Interviewer: The target is a starvation-inducible DNA-binding protein from an unclassified Rhizobium: MEEVWPEPKRITSGKKSTRLKVVETRNVAAALTGLIADFFALYLKTKNFRWHVSGSHFREYHLLLDEQSAQILAAVEPMAARVRKLGATTLRSVGHVARLQRLLDNDQHYLEPRQMIAELLDDNRQIVDLLREAYELCNDNGDFVSLNLISDFTDDAEGRAWVLLSITQDENDE

The starting nanobody is: DVQLQASGGGSVQAGGSLRLSCVASQNVSTFRFVGWYRQVPGSQRERVALIVQRYRFYAGSVEGRFTISRDNAKNSIYLQMNNLKPEDSAVYYCRAKLERSYWGQGTQVTVSS

Designer: Every structure here is computed, and each binding outcome is inferred from those models rather than measured.

Interviewer: Numbering each chain sequentially, what do V52R in CDR2 and R95Q in CDR3 do?

Designer: They reduce predicted binding, so the starting design stays. Binder Val52 rests against target Val163 and Ser166, while binder Arg95 forms a salt bridge with target Asp173. Arginine may crowd the first site, and glutamine removes the charge at the second. The variant has no reliable pose, so these are inferences.

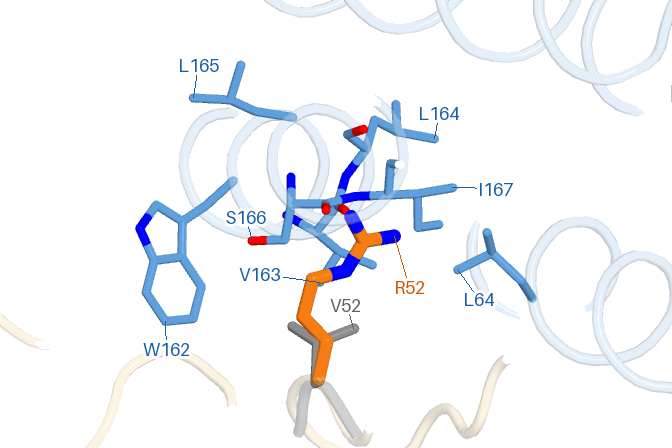
V52R overlaid on the earlier pose near target Val163 and Ser166, with the old side chain gray, the new one orange and target residues blue. Each close-up shows one of several predicted models, with close polar atoms joined by dashes; the text counts only contacts that most of the models share.

Interviewer: What about R32Y in CDR1, with Q53G and Y55F in CDR2?

Designer: Predicted binding is reduced. Originally, binder Arg32 meets target Trp162, Gln53 meets target Val163, and Tyr55 covers target Leu63, Leu64 and Val163 while hydrogen-bonding to Glu67. Glycine may loosen the loop, but the new contacts are uncertain and no edit is isolated.

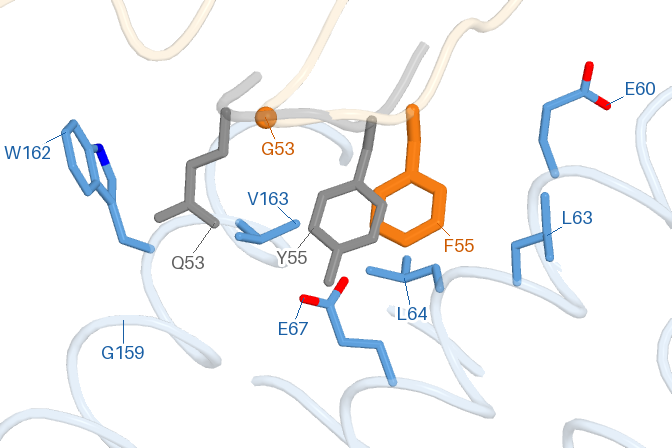
Y55F and Q53G near target Leu63, Leu64, Glu67 and Val163.

Interviewer: And R54K in CDR2 with R95S?

Designer: This pair reduces predicted binding. The binder's two arginines pair with target Glu67 and Asp173, respectively. Lysine keeps the charge with less reach, and serine loses it, so both salt bridges may suffer.

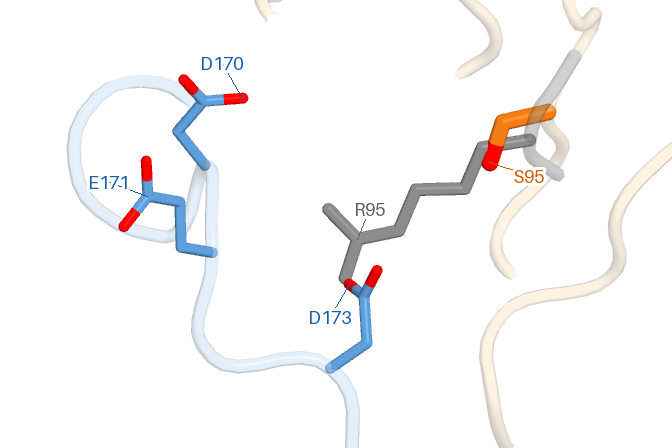
R95S near target Asp170, Glu171 and Asp173.

Interviewer: How do Y55K and R56K fare in CDR2?

Designer: Predicted binding is reduced here too. Binder Arg56 only grazes target Glu60, so the likelier cost is trading the ring at 55 for a charged chain beside the target's leucines.

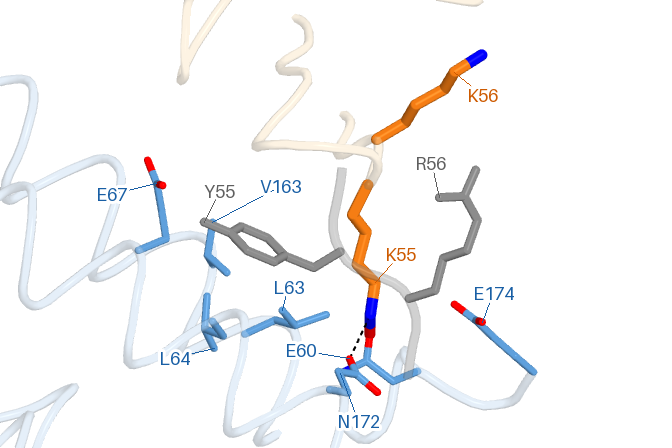
Y55K and R56K near target Glu60, Leu63, Leu64 and Glu67.

Interviewer: What comes of R32D and F33L in CDR1, plus V52I?

Designer: Reduced predicted binding, leaving the start as the best design so far. The original side chains together cover target Trp162, Val163 and Ser166. Aspartate is short and poorly suited to an aromatic face, and the other edits may disturb the fit.

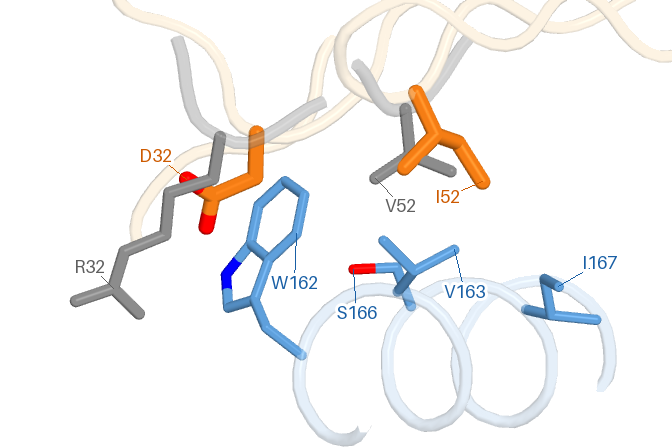
V52I and R32D near target Trp162, Val163 and Ser166.

Interviewer: The next step pairs Q53E with E99R in CDR3.

Designer: Predicted binding is improved, and both edits carry forward. Binder Glu53 touches target Val163 as glutamine does, and position 99 has no stable contact before or after. Elsewhere, binder Phe33 gains target Trp162 and Phe57 gains target His57, while framework Arg45 and Trp103 lose target Glu171. Arginine might suit the target's acidic tail from a distance, but the edited positions' contacts don't explain the gain.

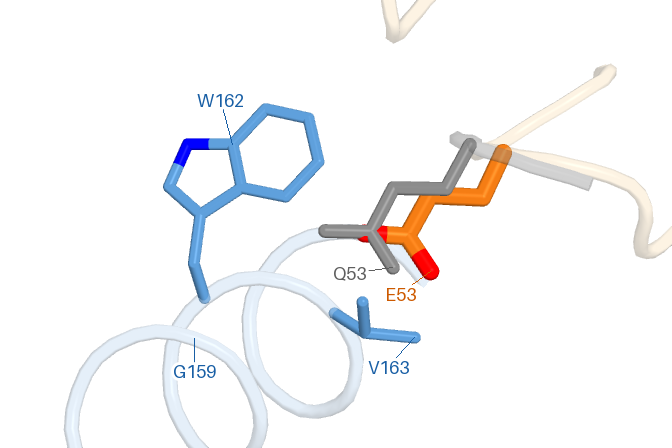
Q53E near target Gly159, Trp162 and Val163.

Interviewer: From there, what about F33V with Y58K in CDR2?

Designer: Predicted binding is greatly reduced. Binder Phe33 spans target Trp162 and Ser166, which valine is probably too small to do. Binder Tyr58 has a backbone hydrogen bond with target His57, and without a dependable pose its fate is unclear.

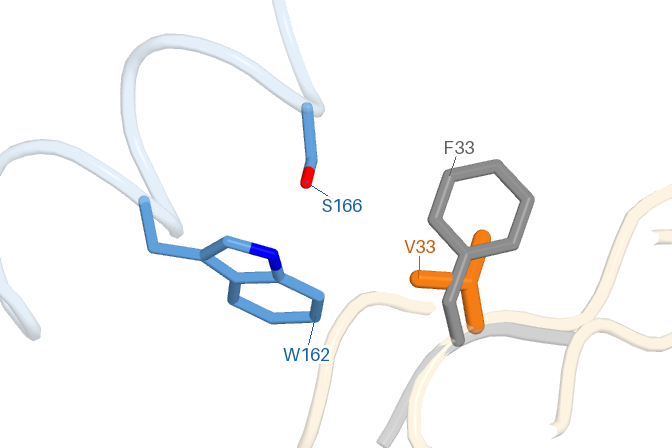
F33V near target Trp162 and Ser166.

Interviewer: And Y55W with R95N?

Designer: They sharply reduce predicted binding. Tryptophan may be too bulky against target Leu63, Leu64 and Val163. Neutral asparagine cannot replace binder Arg95's salt bridge, which in the best design so far goes to target Glu174.

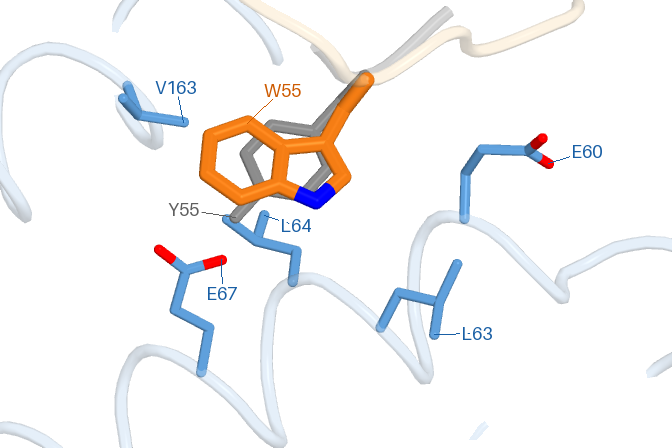
Y55W near target Leu63, Leu64, Glu67 and Val163.

Interviewer: What happens with L50P, F57Y and Y58E, all in CDR2?

Designer: Predicted binding is much reduced. Binder Leu50 only brushes target Ser166, but proline could distort the backbone. Binder Phe57 sits among target His57, Glu60, Tyr61 and Ile167, where an added hydroxyl may not fit, and glutamate at 58 brings negative charge toward an acidic surface. Any of these could contribute.

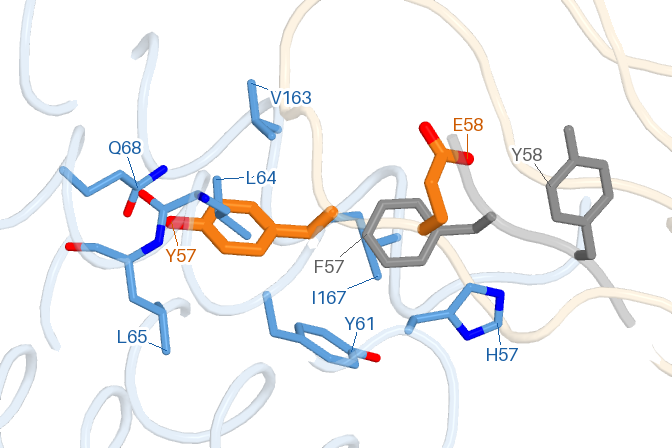
F57Y and Y58E overlaid on the earlier pose near target His57, Tyr61 and Ile167.

Interviewer: How about F33Y with Y55F?

Designer: Together they improve predicted binding, and both are kept. Binder Tyr33 retains target Trp162 and Ser166. Binder Phe55 holds target Leu63 and Leu64 but loses Val163 and the hydrogen bond to Glu67, so that bond appears dispensable. Binder Glu53 also ends up near target Glu67, a possible repulsion. These contacts don't explain the gain, though the result suggests that Y55F's earlier loss involves its companion edits.

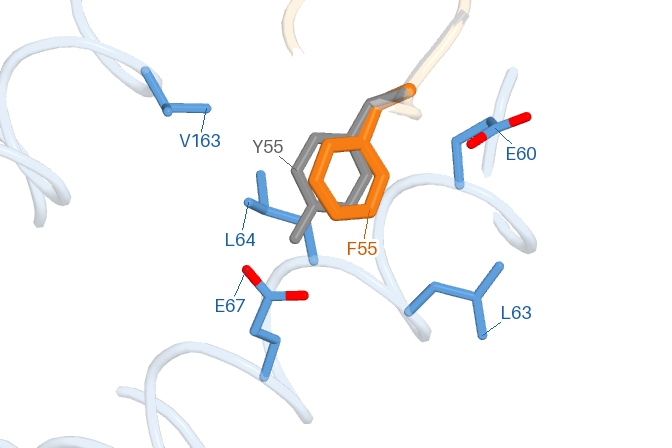
Y55F near target Leu63, Leu64, Glu67 and Val163.

Interviewer: What do F57N and R95P give?

Designer: Greatly reduced predicted binding. Small, polar asparagine probably cannot fill the ring's place against target Tyr61 and Ile167. Proline removes the charge that pairs with target Asp173 and may strain the base of CDR3.

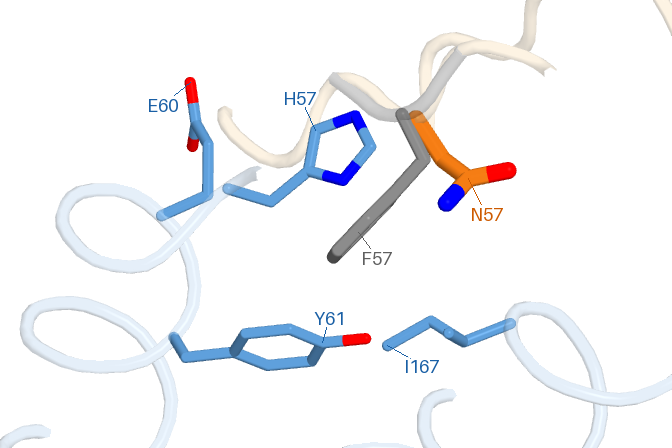
F57N overlaid on the earlier pose near target His57, Glu60, Tyr61 and Ile167.

Interviewer: And S29L in CDR1, with L50W and R56H?

Designer: Predicted binding is improved, so all three stay. Two glancing contacts become hydrogen bonds: binder Trp50 bonds to the backbone of target Ile167, and His56 makes a backbone hydrogen bond with target Glu60. Framework Tyr37 now touches and hydrogen-bonds to target Asp170, and binder Val52 reaches target Ile167. Position 29 has no lasting contact either way, so the CDR2 edits seem likelier contributors, though neither is isolated.

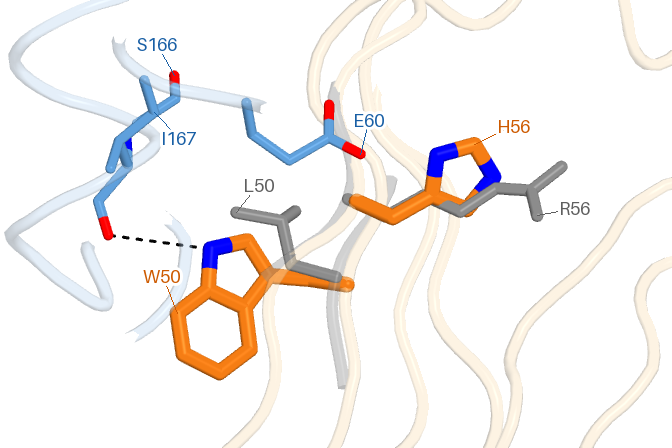
R56H and L50W near target Glu60, Ser166 and Ile167.

Interviewer: What about R99K and S101K in CDR3?

Designer: This step reduces predicted binding and is dropped. Binder Ser101 hydrogen-bonds to target Asp173, whereas Lys101 lies against target Asn172 and Asp173 and bonds to the Asn172 backbone. Position 99 still has no steady partner. The short hydroxyl may fit better, as the lysine gains no salt bridge despite the nearby acids.

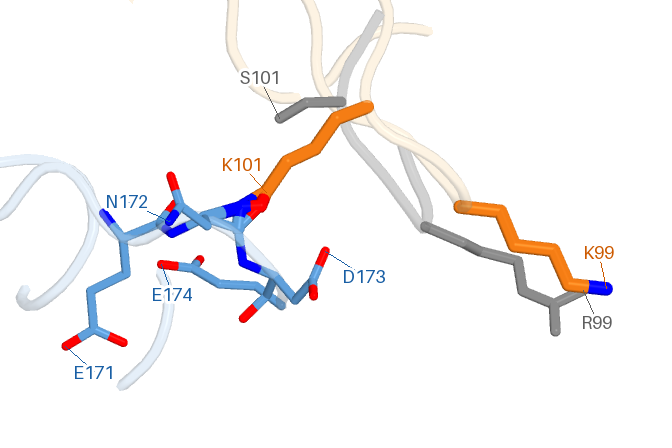
S101K and R99K with target Asn172 and Asp173.

Interviewer: How do Y33W, F55G and H56S fare?

Designer: Predicted binding is sharply reduced. Glycine removes the ring covering target Leu63 and Leu64, a plausible cause. Tryptophan may also crowd target Trp162, and serine may shift the backbone hydrogen bond with target Glu60, but the pose is too uncertain to tell.

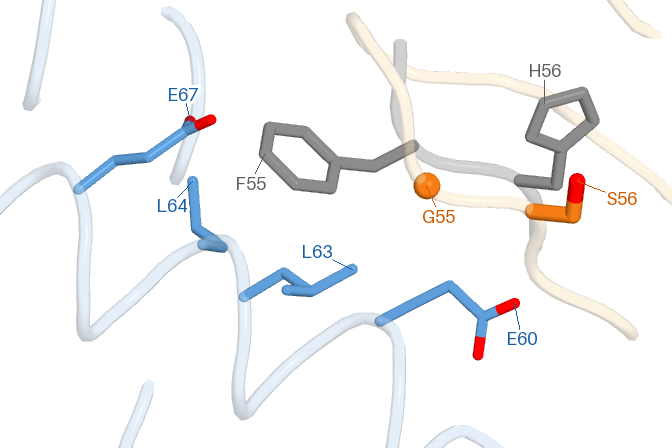
F55G and H56S near target Glu60, Leu63 and Leu64.

Interviewer: And R32W and Y58N, with K97Y in CDR3?

Designer: They greatly reduce predicted binding. Binder Arg32 lies against target Trp162, possibly a cation–π attraction that tryptophan would lose. Binder Lys97 only skims target Glu171, though its charge may help. Asparagine at 58 could unsettle the backbone hydrogen bond with target His57.

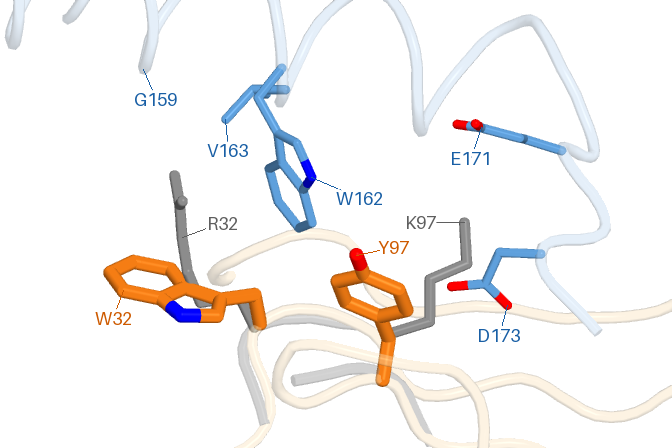
R32W and K97Y overlaid on the earlier pose near target Trp162, Glu171 and Asp173.

Interviewer: Which design is best overall?

Designer: The one carrying S29L, F33Y, L50W, Q53E, Y55F, R56H and E99R, with predicted binding greatly improved over the start: DVQLQASGGGSVQAGGSLRLSCVASQNVLTFRYVGWYRQVPGSQRERVAWIVERFHFYAGSVEGRFTISRDNAKNSIYLQMNNLKPEDSAVYYCRAKLRRSYWGQGTQVTVSS

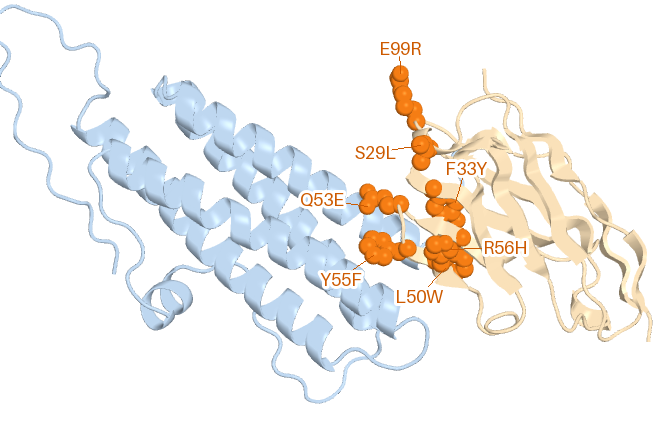
The final complex, with the target pale blue, the binder pale orange and side chains that differ from the start as orange spheres.

Interviewer: What does this target want from a binder?

Designer: The predictions favor a CDR2 that lays nonpolar side chains on the target's helices: Phe55 on target Leu63 and Leu64, Phe57 on target Tyr61 and Ile167, and compact Val52 on target Val163. Around them, binder Trp50, His56 and Tyr58 make hydrogen bonds involving backbone atoms, Arg54 pairs with target Glu67, and binder Arg32 and Tyr33 cover target Trp162.

At the acidic tail, they favor binder Arg95 bridging target Asp170 and Asp173, supported by hydrogen bonds from binder Tyr37 and Ser101.

They disfavor variants that replace binder Arg32, Val52, Tyr58 or Arg95, remove the rings at 33, 55 or 57, enlarge 33 or 55 to tryptophan, or put glycine or proline at the interface. Every step combines edits, so each single-position preference remains an inference.